The target is the peptidase C39 domain of the leukotoxin translocation ATP-binding protein LktB from Mannheimia haemolytica.

Target sequence: MEANHQRNDLGLVALTMLAQYHNISLNPEEIKHKFDLDGKGLSLTSWLLAAKSLALKAKHIKKEISRLHLVNLPALVWQDNGKHFLLVKVDTDNNRYLTYNLEQDAPQILSQDEFEACYQGQLILV

Starting minibinder sequence: SELDRQAEKLLDIFYFLIEAAEKDPDFTEETARIVRAISAVFRKILRKIRKAVKKEKDPEKLRGYIRLLKFLFLLYLIIVYQIKQQQ

Computed backbone of the complex, before any changes:
């Protein structure tokens, strides 16, 4: 019954998922209580502090599309509008991007045009 | 139907992830062999699921297959990621 409130914070969803990849269990309510200062979801700064509190080594970087194939994936694509998603693989041969849509809880393949339309150049590496 | 299309699309994406993992240039040859072995198991599972989806007309059961595919997708991703961390 709280799923709608929690689904609106895609940063928290991403943190939970990435922590699981690193064998770290977290309580999303505890993270929200400690780090969601205004109740509107984790800011970039709060996200990084929350990750640090879990002993996740996270780094926010800016990376142009042409160099994404060099990045250690999966990585969190940070979006200023809060519609974050995971970049899982880059298919350079076919100019396609395997992503995980956090809002829809499903993988997607994005074309070059689709990815360019949404990508703002920001990643969090974990 | 929409559920049939959703399940087939998810299967195609899953095969893409498996193929990409098998070709990952960052894997050592030993790691690549392990990933190929794991991938063979998942490919067998995916073949059975695709076959079941093609025959299934009950929307509730189709939604069940979609949930299973999403679970398996994330499971495969976690396994491959952890193997990469250990090489």
């Amino acid at each position: 019954m709280e799923a709608n409130h929690q689904r609106n914070d895609l940063g928290l969803v991403a943190l939970t998922m990435l922590a699981q990849y690193h064998n770290i269990s977290l309580n999303p309510e505890e993270i929200k209580h400690k780090f969601d200062l205004d109740g509107k979801g984790l800011s970039l700064t709060s996200w990084l502090l929350a990750a640090k509190s879990l002993a996740l080594k996270a780094k926010h970087i800016k990376k142009e599309i042409s160099r994404l194939h060099l990045v250690n994936l999966p990585a969190l694509v940070w979006q200023d509008n809060g519609k974050h998603f995971l970049l899982v693989k880059v298919d350079t041969d076919n100019n396609r991007y395997l992503t995980y849509n956090l809002e829809q809880d499903a993988p997607q393949i994005l074309s070059q045009d689709e990815f360019e339309a949404c990508y703002q150049g920001q990643l969090i590496l974990v | 139907s929409e559920l049939d299309r959703q399940a087939e699309k998810l299967l195609d994406i899953f095969y893409f992830l498996i193929e990409a993992a098998e070709k990952d240039p960052d894997f050592t040859e030993e790691t690549a062999r392990i990933v190929r072995a794991i991938s063979a198991v998942f490919r067998k599972i995916l073949r059975k699921i695709r076959k079941a989806v093609k025959k299934e007309k009950d929307p509730e059961k189709l939604r069940g297959y979609i949930r299973l595919l999403k679970f398996l997708f994330l499971l495969y991703l976690i396994i491959v990621y952890q193997i990469k961390q250990q090489q």

All structures and binding outcomes here are computer predictions, not measurements.

Is the binder variant L10->W/Y81->A worth pursuing? Probably not, as its predicted binding appears weaker than that of the starting design, which remains the parent sequence, the best so far. On binder helix 3, Y81 lies against target Y21, H22 and P74 and hydrogen-bonds to H22, whereas alanine reaches only Y21. On helix 1, W10 gains contact with target Y100 and A106, but binder F73 and L74 lose Y100.

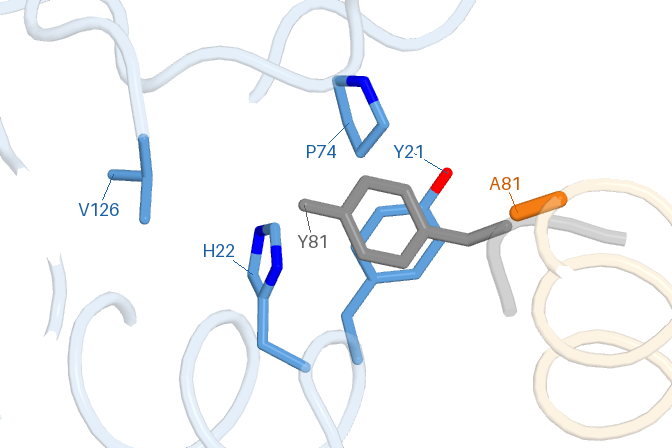
Binder Y81->A near target Y21, H22 and P74, with the old side chain gray, the new one orange and target residues blue. Here and below, any dashes link polar atoms that lie close in one sampled model; the text goes by what most predictions agree on, which may be fewer bonds.

Does L17->R/Y81->L make the binder hold the target better? No, predicted binding falls sharply, and neither mutation is kept. The variant cannot be placed reliably on the target. Binder L17, on helix 1, normally meets target L98, so a charge may be unwelcome there, while leucine at 81 cannot supply tyrosine's hydrogen bond.

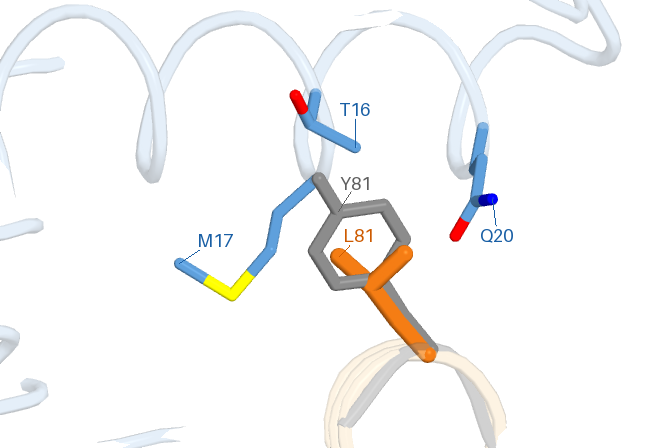
Binder Y81->L near target T16, M17 and Q20, with the parent overlaid on the new pose.

Is L17->E/Y81->S worse at binding than the parent sequence? Yes, it is predicted to be far worse and is dropped. Again no dependable bound structure emerges. Either charge may be a poor neighbor for target L98, although both steps also remove the ring at binder position 81.

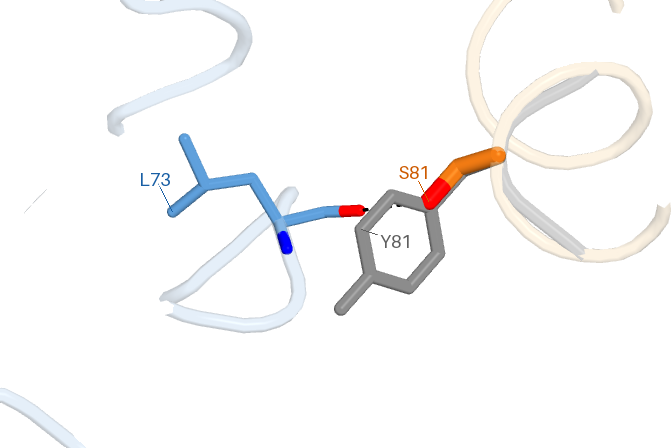
Binder Y81->S near target L73, with the parent overlaid on the new pose.

Does I13->L/Y81->N/K84->R retain, exceed or fall short of the parent sequence's binding? It falls far short in the prediction, so the parent stays. The binder shifts: L13 on helix 1 trades target Q108 for L98, and F16 loses target D91, L98 and I109. Binder N81 leaves target Y21 and H22 to bond with the V126 backbone, and R84 meets target N72, where lysine sat near the like-charged K89. The new contacts apparently do not repay the losses.

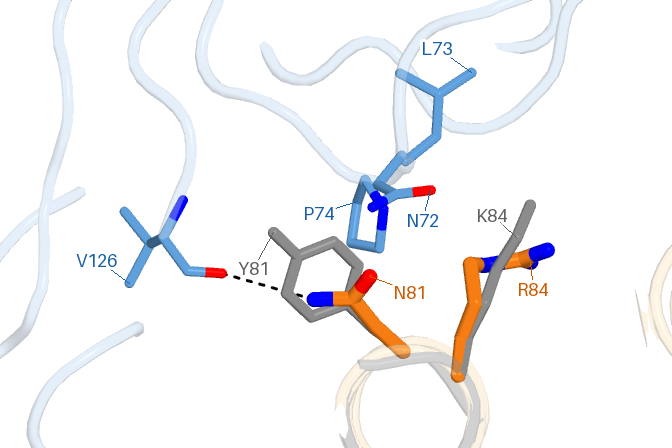
Binder Y81->N/K84->R near target N72, P74 and V126, with the parent overlaid on the new pose.

Compared with the parent sequence, does K70->R/Y81->H improve binding? No, predicted binding is on a par, and the parent is unchanged. On binder helix 3, R70 keeps lysine's hydrogen bond to the target D105 backbone but loses A106. Binder H81 still touches target P74 and exchanges Y21 and H22 for a bond to the V126 backbone.

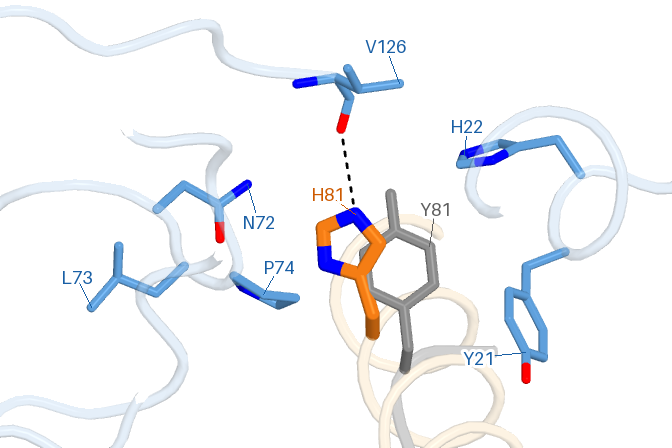
Binder Y81->H near target Y21, H22, P74 and V126.

Is L77->M/Y81->H worth pursuing? Yes, it is predicted to bind better and becomes the parent sequence. On binder helix 3, M77 rests on target Y21 and V88, as leucine did. Binder H81 gives up target H22 and P74 but now hydrogen-bonds to Y21 as well as touching it. Flexible methionine may let histidine settle differently than in the previous step, though neither mutation is tested alone.

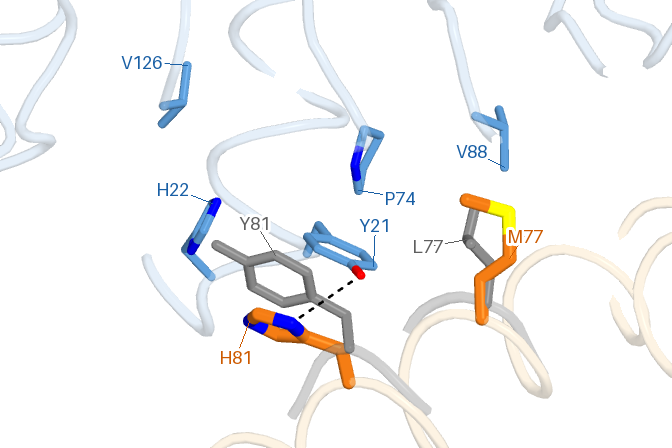
Binder L77->M/Y81->H near target Y21, H22, P74 and V88.

Does I13->D/H81->Y strengthen binding? No, computed binding drops steeply, and the pair is discarded. There is no trustworthy structure to inspect, but binder I13 normally lies along target P107, Q108 and I109, where burying aspartate's charge is likely costly. The step also replaces the histidine that bonds to target Y21.

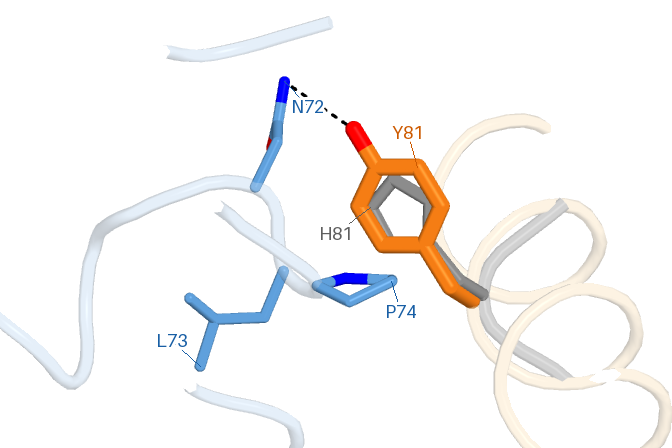
Binder H81->Y near target N72, L73 and P74, with the parent overlaid on the new pose.

Is K70->N/L74->H/M77->V worse at binding than the parent sequence? Yes, it is predicted to be worse and is set aside. The shorter binder N70 loses the bond to target D105, and V77 no longer reaches target V88. On helix 3, H74 keeps leucine's contact with target M17 and adds hydrogen bonds to Y21 and Y100, while binder H81 switches its bond from Y21 to H22. Added polar contacts need not mean a net gain.

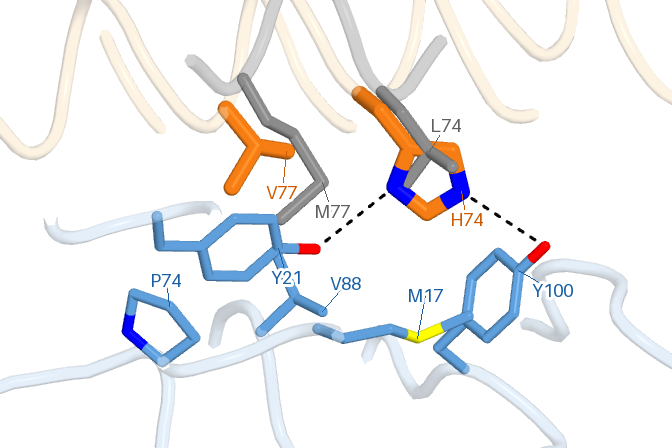
Binder L74->H/M77->V near target M17, Y21, V88 and Y100.

Does D24->N/H81->N match, beat or trail the parent sequence? It trails in predicted binding and is not kept. Binder N81 touches and hydrogen-bonds to target Y21 much as histidine does, while loop residue 24 loses its charge and a glancing contact with target K89. Weaker charge attraction or the missing ring could matter, but the contacts do not settle it.

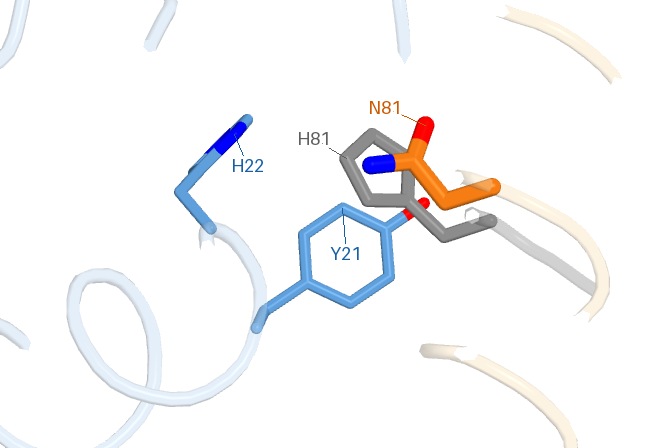
Binder H81->N near target Y21 and H22.

Has binding improved over the parent sequence with L10->V/M77->W? No, modelled binding declines greatly, so the parent stands. Binder V10 still touches target P107. The bulky W77 leaves target Y21, spreads over P74, L86, L87 and V88, and bonds to the V88 backbone. Binder I13 and F16 lose target Q108 and L98, respectively, suggesting that the large ring disturbs the fit elsewhere.

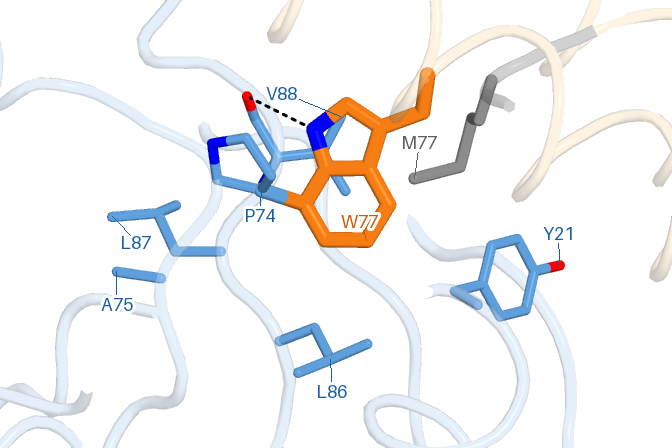
Binder M77->W near target Y21, P74, L86, L87 and V88.

Is F73->Y/H81->Y worth taking forward? No, it is expected to bind far worse. On binder helix 3, Y73 keeps target P107 but trades L98 for Y100, and binder K70 loses its bond to the target D105 backbone. Binder Y81 bonds to target H22 and the V126 backbone instead of Y21. Either mutation could be unseating the helix.

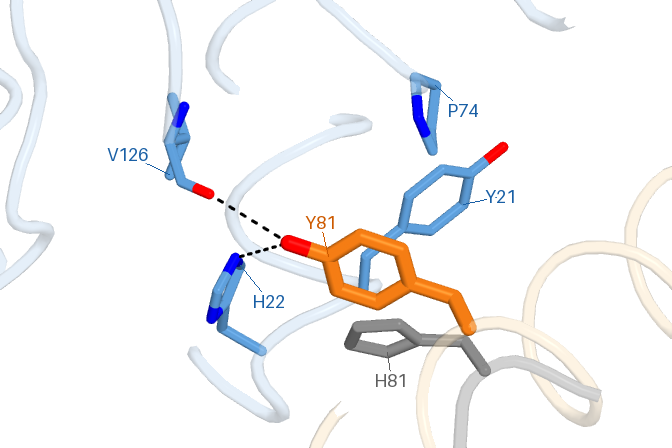
Binder H81->Y near target Y21, H22, P74 and V126.

Does L10->I/L74->F make the binder bind better? Yes, predicted binding rises greatly, and this becomes the parent sequence. Binder L74 touches only target M17, whereas F74 also reaches Q20 and Y21. Binder I10 keeps target P107, and nearby I13 gains target L98. A broad ring covering more of the target helix is a plausible cause, though I10 may contribute too.

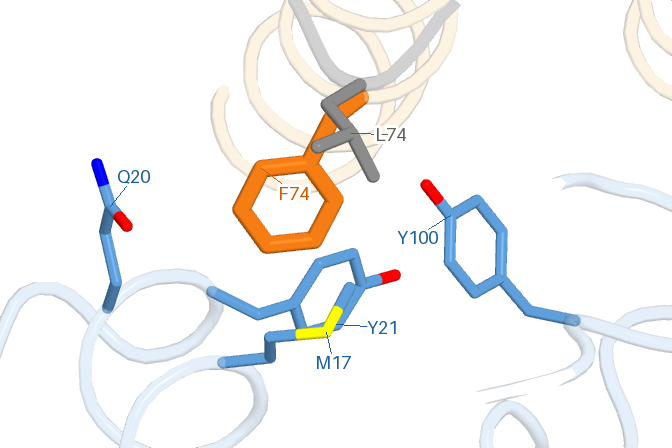
Binder L74->F near target M17, Q20, Y21 and Y100.

Is D4->A/A20->L/M77->L worse at binding than the parent sequence? No, it is predicted to be better, and all three mutations carry forward. On binder helix 1, L20 extends alanine's contact with target K89 to D91, perhaps covering more of that strand. Binder L77 holds target Y21 and V88 but releases P74, and binder K70 gains a salt bridge to target D105. Position 4 makes no lasting contact before or after, so its part is unclear.

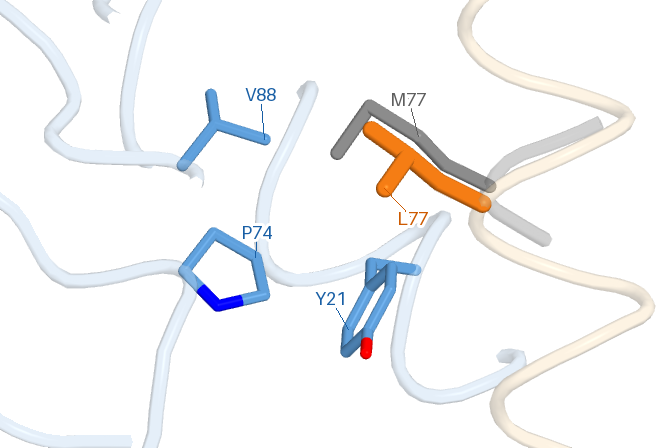
Binder M77->L near target Y21, P74 and V88.

Does L77->V/H81->Y retain, exceed or fall short of the parent sequence's binding? It falls short in the prediction and is dropped. Both binder positions let go of target Y21: V77 touches target P74 and V88, while Y81 touches P74 and bonds to the target V126 backbone. Leaving Y21 less covered is a likely cost.

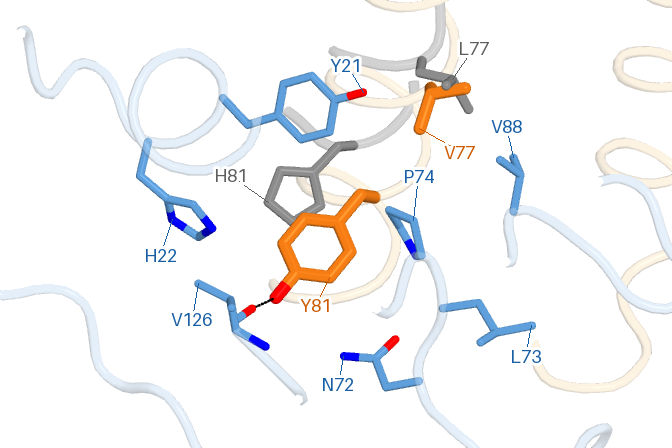
Binder L77->V/H81->Y near target Y21, P74, V88 and V126.

Against the parent sequence, does I10->L/I13->A show improved binding? No, predicted binding is comparable, and the parent stays. Both binder positions still touch target P107, although A13 loses L98, Q108 and I109. The contacts do not explain why this costs so little, but it suggests that lost bulk alone does not account for the earlier I13->D/H81->Y result.

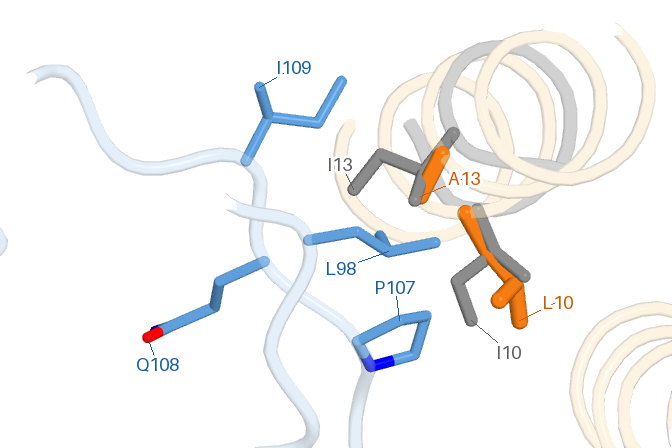
Binder I10->L/I13->A near target L98, P107, Q108 and I109.

Is F16->V/L20->Q/F73->M worth pursuing? No, it is predicted to bind worse. Binder V16 keeps target R96, L98 and I109 but loses D91, while binder Q20 keeps leucine's contacts and adds a hydrogen bond to D91. Binder M73 still meets target P107. The new bond may not make up for two lost aromatic rings, though the effects cannot be separated.

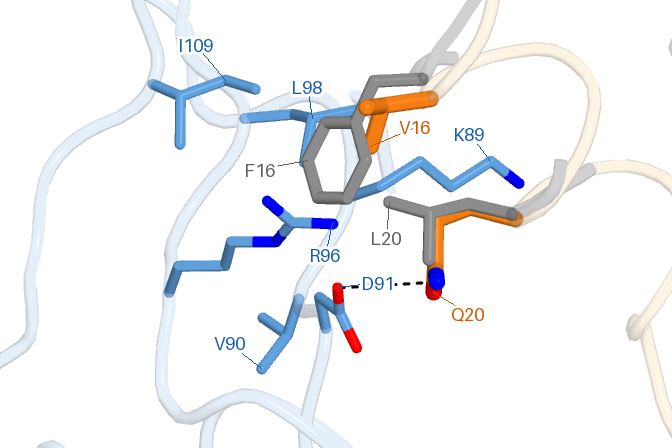
Binder F16->V/L20->Q near target K89, D91, R96, L98 and I109.

The best design overall carries D4->A/L10->I/A20->L/L74->F/Y81->H, with position 77 back at leucine, and is predicted to bind far better than the start.

Final sequence: SELARQAEKILDIFYFLIELAEKDPDFTEETARIVRAISAVFRKILRKIRKAVKKEKDPEKLRGYIRLLKFLFFLYLIIVHQIKQQQ

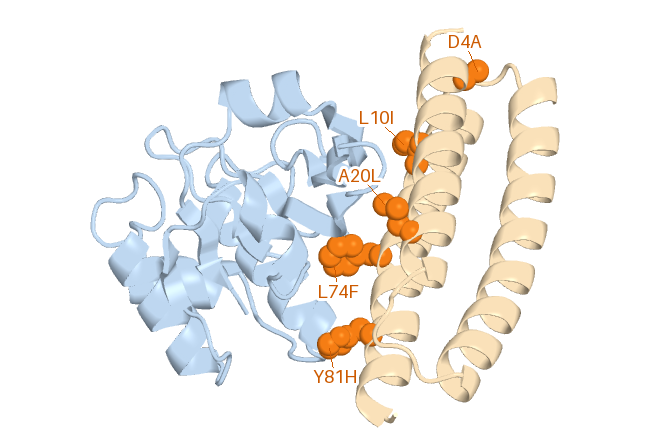
The whole final complex, with the target pale blue, the binder pale orange and side chains that differ from the start as orange spheres.

The predictions favor a mostly hydrophobic face built from two binder helices. On helix 1, I10, I13, F16, L17 and L20 cover the target strands around K89, D91, L98, P107 and I109. Nonpolar side chains seem to suit all five positions, and 13 can be as small as alanine, at least alongside L10. On helix 3, the favored set is aromatic F73 and F74 against target P107 and M17, a medium-sized leucine or methionine at 77 against target Y21 and V88, and I78 against target Q20 and Y21. Polar contacts flank this patch, with binder K70 pairing with target D105 and binder H81 hydrogen-bonding to target Y21.

The predictions disfavor designs with aspartate at binder position 13, a charge at 17, valine or tryptophan at 77, or a replacement for H81 once it bonds to target Y21. Each of these comes with other mutations, so the individual preferences are inferred. Overall, they favor extending nonpolar contact while preserving the existing fit over adding hydrogen bonds at its expense.